# Mutating a minibinder against a Spirosoma response regulator

The target was a response regulator transcription factor from Spirosoma, and the chain used may represent just one of its domains.

Target sequence: MATQILLIEDDVQMRENVAELLTLQGFQVETATNGREGISQALVHSPDLILCDIMMPEVSGYQVLEVVRSNRLISKVPFIFLTAKSDPTDLRRGMELGADDYLTKPFTLQNLLNTIESQLK

The starting minibinder, 86 residues long: QVYYDLLKDKKFAKEALKLLKSNDKDFIKFLEAKFGIDMDKETAEKYIKIAKDILKDIDKNSKDFTEEERLDTLLSLIKFIIKAFQ

This is the structural model for those sequences.
Amino acid sequence: MATQILLIEDDVQMRENVAELLTLQGFQVETATNGREGISQALVHSPDLILCDIMMPEVSGYQVLEVVRSNRLISKVPFIFLTAKSDPTDLRRGMELGADDYLTKPFTLQNLLNTIESQLK
Amino acid sequence: QVYYDLLKDKKFAKEALKLLKSNDKDFIKFLEAKFGIDMDKETAEKYIKIAKDILKDIDKNSKDFTEEERLDTLLSLIKFIIKAFQ
């Protein structure tokens, strides 16, 4: 059974590129184009891991994380933020909310895979 | 915190779901009374719409969501809503 990843990213190019890369690595990838859809997909699919952009309109990655951590069905799912920069306030907020890790854009395929694999198992 | 204990209460969740399905004004007043918060209408309706859309997506796409799981999800969404006003 392939590891199921939910990718929540509103940038079309980033979303398509990351999803393709992960699919080629043998992951089953579901995508969401915004935070609301991301929450719906997490609840519907119960993924093994979530990759989520922080800065999204209307429903931010922080709000997605808060819902995920508060719902018993998915509260333990590894959650990795994708972020454009390492603002110390943003990093502290994410860790206080229970994020497992983060990746700073731009990232290499190897950085992405290493971060995912460290959170699985 | 006392309000987080309410967010685990299934009787509260059933009443909240009933109000959410009937009208937003009663739902807002219910949350205001239970959590001691003031929820401006425009912000509240925005977050309620997001929550309703999520619940609708679950109903449409998840055949086997139990009543218990739906109530737990509603509680998560209520937390999402009330945090906008704290």

The site on the target included one helical stretch bearing Arg36, Ile39, Ser40, Leu43 and Val44, and another bearing Gln63, Glu66, Val67 and Ser70. Loops supplied Glu58, Val59, Asn71, Arg72 and Leu73. The binder faced this surface with helices 3 and 4 and the loop between them.

Every structure and binding outcome here came from computation rather than experiment. A script chose the mutations, and each design was built on and compared with the best so far, called the working design.

## Design 1: Ile58His, Asn61Lys, Glu69Asp, Ser76Glu

This design was predicted to bind far more weakly than the start. Originally, binder Ile58, Asn61 and Glu69 rested against target Leu43, Val44 and Leu73, respectively, while binder Ser76 hydrogen-bonded to target Ser70. The mutant could not be placed reliably, leaving its contacts unknown and no single mutation to blame.

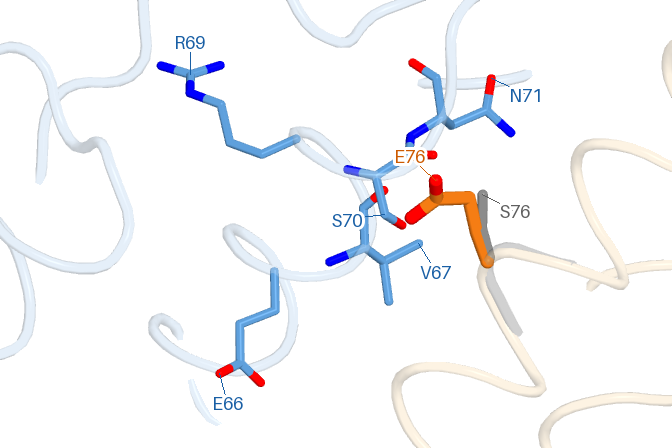
Ser76Glu overlaid on the starting pose near target Ser70 and Asn71, with the old side chain gray, the new one orange and target residues blue. Dashes in these pictures mark polar contacts in a single prediction; only those that persist from model to model count as bonds in the text.

## Design 2: Ile58Val, Thr73Val

The pair was predicted to boost binding and entered the working design. Binder Val58 kept isoleucine's contact with target Leu43. Binder position 73 traded a hydrogen bond to target Asn71 for packing against that same leucine. Valine has a methyl where threonine has a hydroxyl, so better nonpolar cover of the leucine may explain the gain. Elsewhere, binder Ser76 picked up a hydrogen bond to target Asn71, while binder Asp53 and Lys83 largely lost touch with target Arg36 and Glu66.

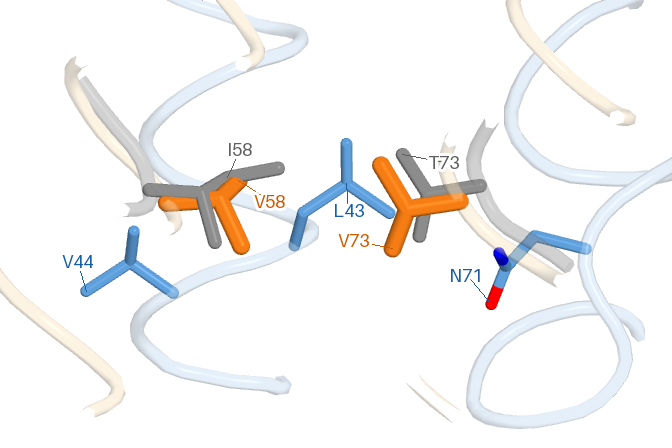
Ile58Val and Thr73Val beside target Leu43, Val44 and Asn71.

## Design 3: Asn61Lys, Arg70Ile, Ser76Thr, Lys79Phe

These mutations came out behind in the prediction and were dropped. Binder Thr76 met target Val67 and still bonded to Asn71, but lacked serine's hydrogen bonds to target Ser70, against which binder Phe79 now lay. Binder Lys61 stayed on target Val44, and binder position 70 remained off the interface. The missing bonds, or an accompanying loss of packing on target Leu73, may have been responsible.

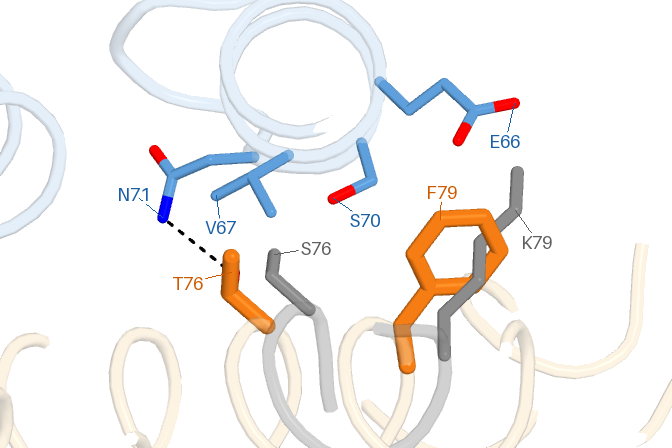
Ser76Thr and Lys79Phe with target Val67, Ser70 and Asn71.

## Design 4: Ile54Met, Ser76Glu

Predicted binding diminished sharply, so the working design stood. Binder Ile54 had nestled against target Arg36 and Ile39, and binder Ser76 had bonded to target Ser70 and Asn71. As with the earlier Ser76Glu design, no dependable complex emerged. A long, charged glutamate may fit poorly in serine's place, although neither design tested it alone.

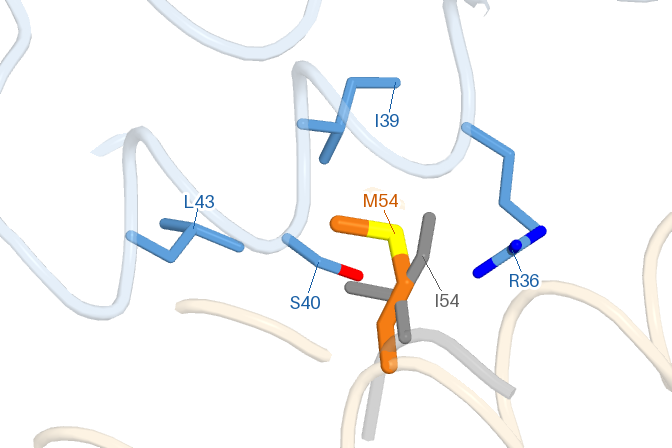
Ile54Met superimposed on the working design's pose, near target Arg36 and Ile39.

## Design 5: Ile50Met, Phe65Ile, Glu69Arg, Lys83Glu

This set fell far behind in the prediction. Binder Met50 kept target Val59 but lost Arg36, and binder Ile65 gave up phenylalanine's contact with target Leu73. Binder Glu83 put a negative charge near target Glu66, probably causing repulsion. New hydrogen bonds from binder Arg69 to target Asn71 and the Leu43 backbone apparently could not compensate.

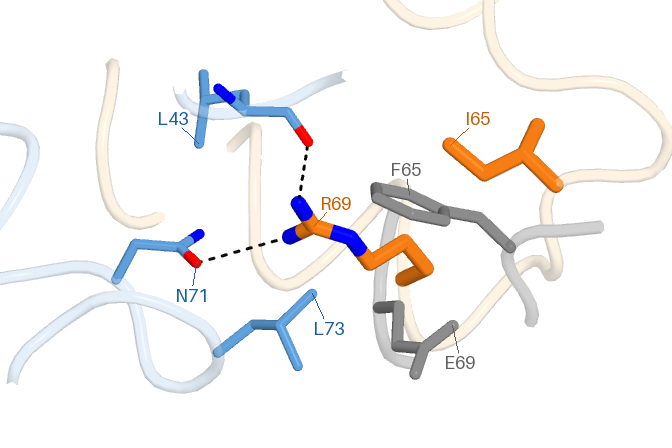
Glu69Arg and Phe65Ile near target Leu43, Asn71 and Leu73.

## Design 6: Asp57Trp, Asn61Tyr, Glu69Ile, Phe80Arg

Much weaker binding was predicted, with no trustworthy placement of the binder. Its Asp57 had formed a salt bridge with target Arg36 and a hydrogen bond with Ser40, and its Phe80 had covered target Val59, Gln63 and Val67. Removing the acid and bringing a charge to the valines were both plausible costs.

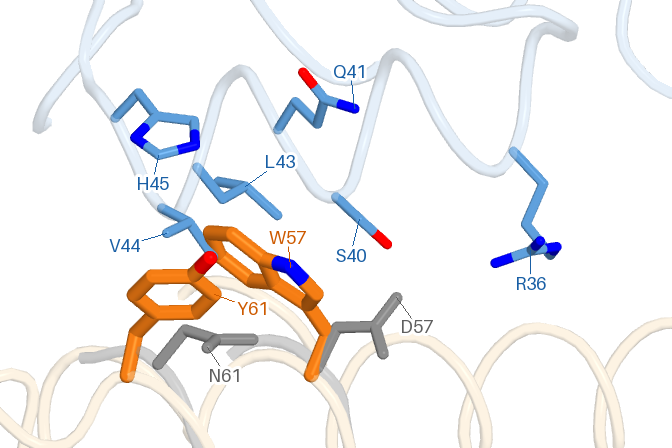
Asp57Trp and Asn61Tyr overlaid on the working design's pose, by target Arg36, Ser40 and Val44.

## Design 7: Asp72Tyr, Val73Tyr

The tyrosines were predicted to diminish binding greatly, and the binding geometry became uncertain. They replaced an aspartate paired with target Arg72 and a valine seated on target Leu43. The large rings may have crowded the interface.

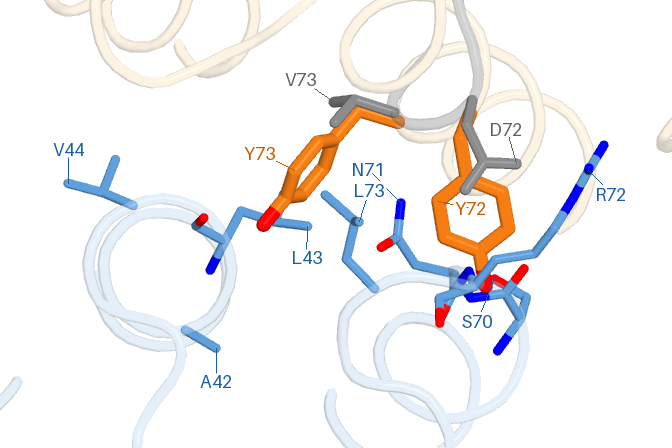
Val73Tyr and Asp72Tyr placed on the working design's pose, near target Leu43, Asn71 and Arg72.

## Design 8: Ile54Asp, Ser62His, Phe65Glu, Phe80Tyr

In the prediction, this design came out far behind and had no reliable bound structure. Binder Ile54, Phe65 and Phe80 had covered target residues including Ile39, Leu73 and Val67, whereas binder Ser62 only grazed the site. Charges and hydroxyls are costly to bury against nonpolar groups, which may explain the loss.

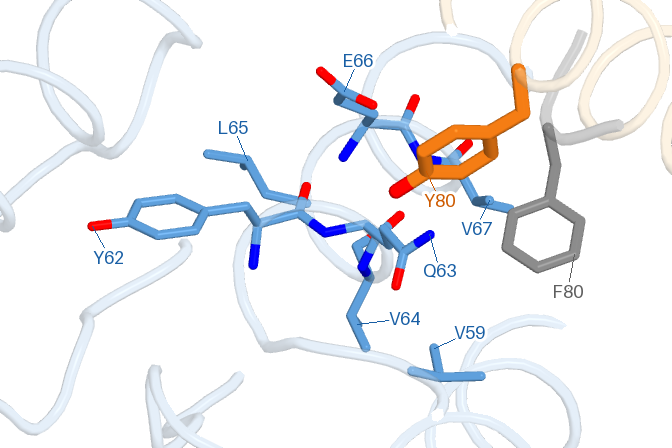
Phe80Tyr superimposed on the working design's pose, among target Val59, Gln63 and Val67.

## Design 9: Asp38Lys, Glu45Lys

These charge reversals left predicted binding essentially unchanged and were not kept. Neither binder position engaged the target consistently before or after, which probably explains the indifference.

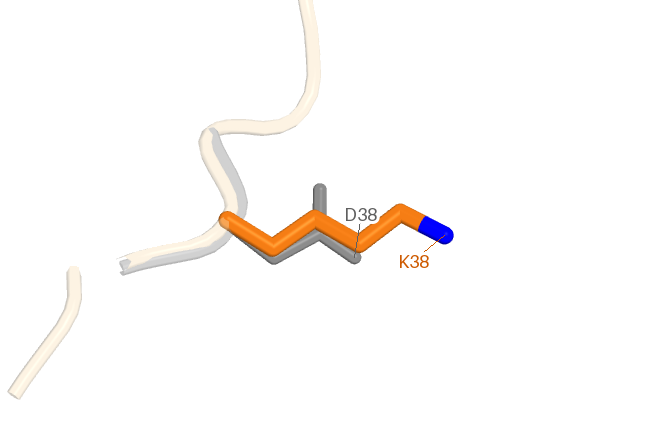
Asp38Lys, with no target residue near enough to draw.

## Design 10: Ile50Gln, Ile54Met, Asn61Tyr, Lys83Asn

This combination was predicted to bind far more weakly. Binder Gln50 only brushed target Arg36 and Val59, where isoleucine had packed, and binder Phe65 left target Leu73. Binder Met54 and Tyr61 kept their predecessors' partners, while binder Asn83 hydrogen-bonded to target Glu66. Lost nonpolar packing was a plausible cause.

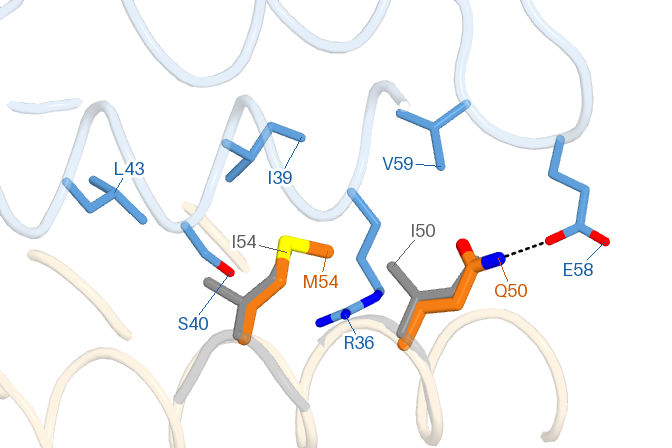
Ile54Met and Ile50Gln with target Arg36, Ile39 and Val59.

## Design 11: Asp26Lys, Asn61Glu

The prediction was about level, and the working design was retained. Binder position 26 stayed off the interface. Binder Glu61 leaned on target Val44 as asparagine had, suggesting some tolerance at that contact.

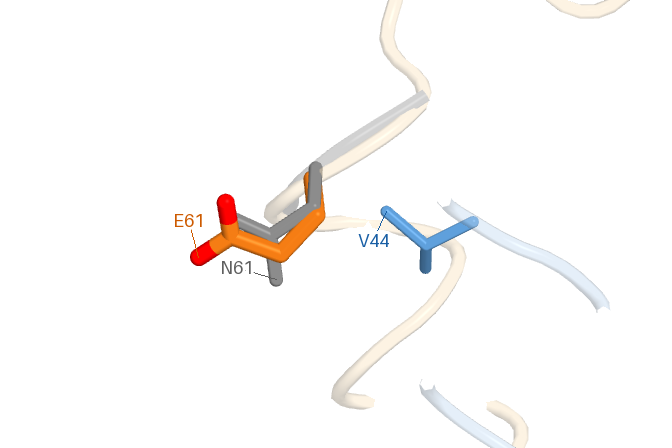
Asn61Glu beside target Val44.

## Design 12: Lys8Glu, Asp57Asn

Together these were predicted to diminish binding. Binder Asn57 still touched target Ser40, but lost both the hydrogen bond to it and the salt bridge to target Arg36. Asparagine resembles aspartate in shape without the charge. Since binder position 8 made no lasting contact in either form, the missing carboxylate was the likelier cause.

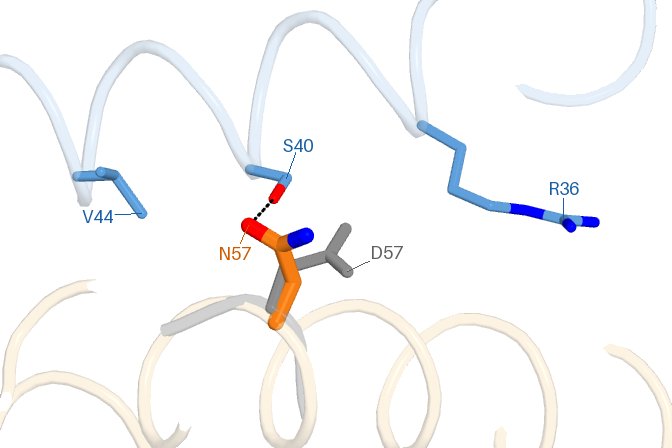
Asp57Asn with target Arg36, Ser40 and Val44.

## Design 13: Lys8Ala, Val58Trp, Phe80Val, Lys83Glu

Predicted binding fell steeply, and the new contacts could not be established. Tryptophan may have been too bulky for valine's seat on target Leu43, and valine too small to replace the ring spanning target Val59, Gln63 and Val67. Binder Glu83 again risked repelling target Glu66.

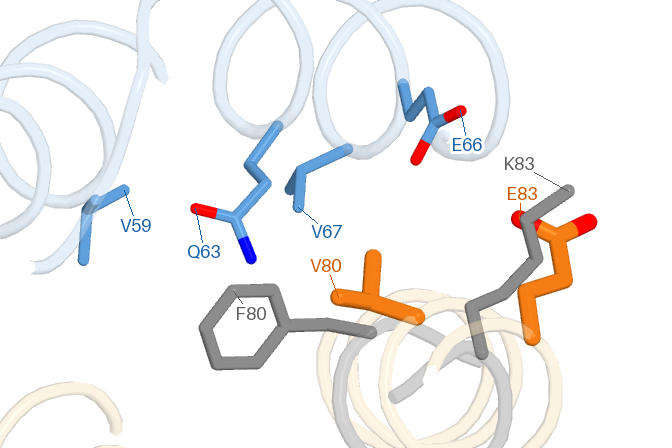
Phe80Val and Lys83Glu overlaid on the working design's pose, near target Val59, Gln63, Glu66 and Val67.

## Design 14: Glu69Met, Asp72Ala

This pair made little difference to predicted binding and was not adopted. Binder Met69 stayed on target Leu73, where binder Ala72 joined it, giving up aspartate's salt bridge to target Arg72. Binder Ser76 also lost some hydrogen bonding. Added packing, including binder Val58 and Phe65 against target Val44, may have offset these losses.

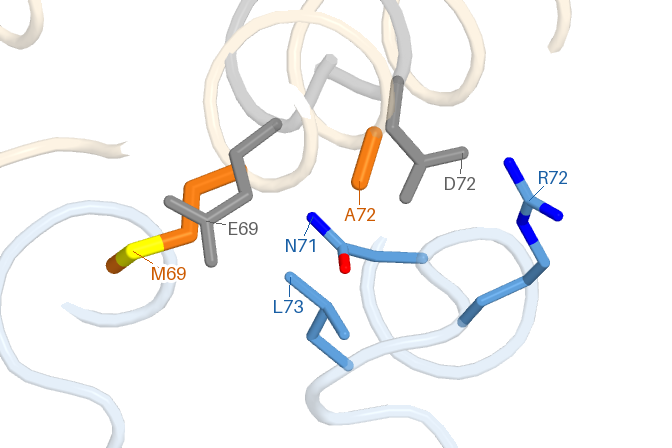
Asp72Ala and Glu69Met beside target Asn71, Arg72 and Leu73.

## Design 15: Leu6Met, Asp40Glu, Asp53Glu, Phe65Lys

This design was predicted to bind more tightly and became the working design. Binder Glu53, one methylene longer than aspartate, reached target Arg36 to pack and form a salt bridge. Binder Lys65 exchanged phenylalanine's contact with target Leu73 for a hydrogen bond to the backbone of target Leu43. Binder Met6 newly met target Arg72, while binder Glu40 stayed out of contact. Any of the new interactions could have contributed.

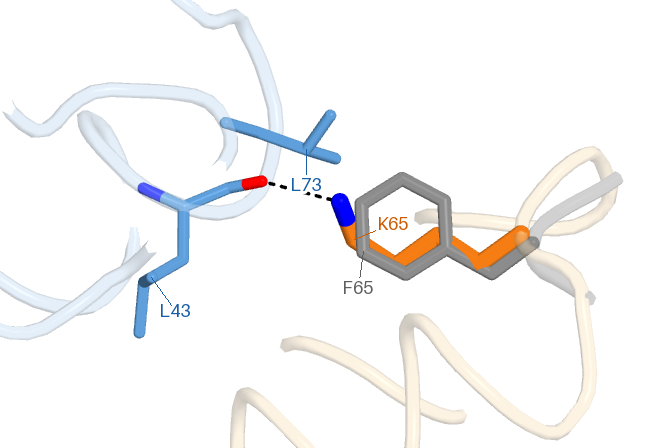
Phe65Lys with target Leu43 and Leu73.

## Design 16: Ser62Gly, Lys65Gln, Glu68Phe, Val73Thr

The prediction put this set behind the new working design. Binder Gln65 lost the backbone hydrogen bond to target Leu43, and binder Thr73 scarcely reached that leucine. Binder Phe68 lay against target Arg72 in place of a salt bridge, while binder Gly62 remained peripheral. A looser hold on the leucine and the lost charge pair may both have mattered.

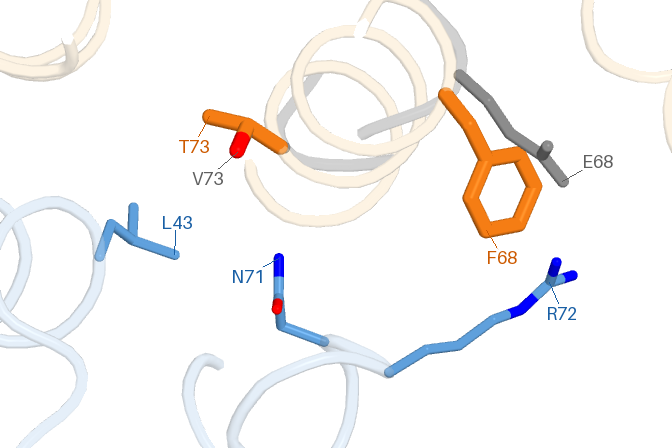
Val73Thr and Glu68Phe near target Leu43, Asn71 and Arg72.

## The resulting binder and what the predictions favored

Design 15 was the best overall and was predicted to bind far more tightly than the start. It carried Leu6Met, Asp40Glu, Asp53Glu, Ile58Val, Phe65Lys and Thr73Val.

Its sequence: QVYYDMLKDKKFAKEALKLLKSNDKDFIKFLEAKFGIDMEKETAEKYIKIAKEILKDVDKNSKDKTEEERLDVLLSLIKFIIKAFQ

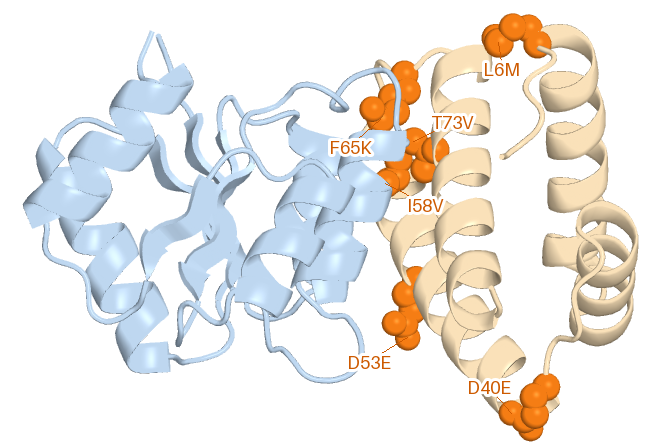
The whole final complex, with the target pale blue, the binder pale orange and side chains that differ from the start as orange spheres.

Because mutations always came in groups, preferences at single positions remain inferences. The predictions favored a nonpolar center: binder Ile50 and Ile54 over target Arg36, Ile39 and Val59, compact valines at binder 58 and 73 against target Leu43, and binder Phe80 across target Val59, Gln63 and Val67.

Around it, they favored acids at binder 53 and 57 for target Arg36, and a small serine at binder 76 for target Ser70 and Asn71. Binder Lys65 and Met6 may have helped at the edge. Acids at binder 68 and 72 paired with target Arg72, although the latter had appeared replaceable when packing increased.

The predictions disfavored designs with bulky aromatics at binder 58 or 73, polar replacements for its nonpolar center, no acid at its position 57, or glutamate at its positions 76 or 83.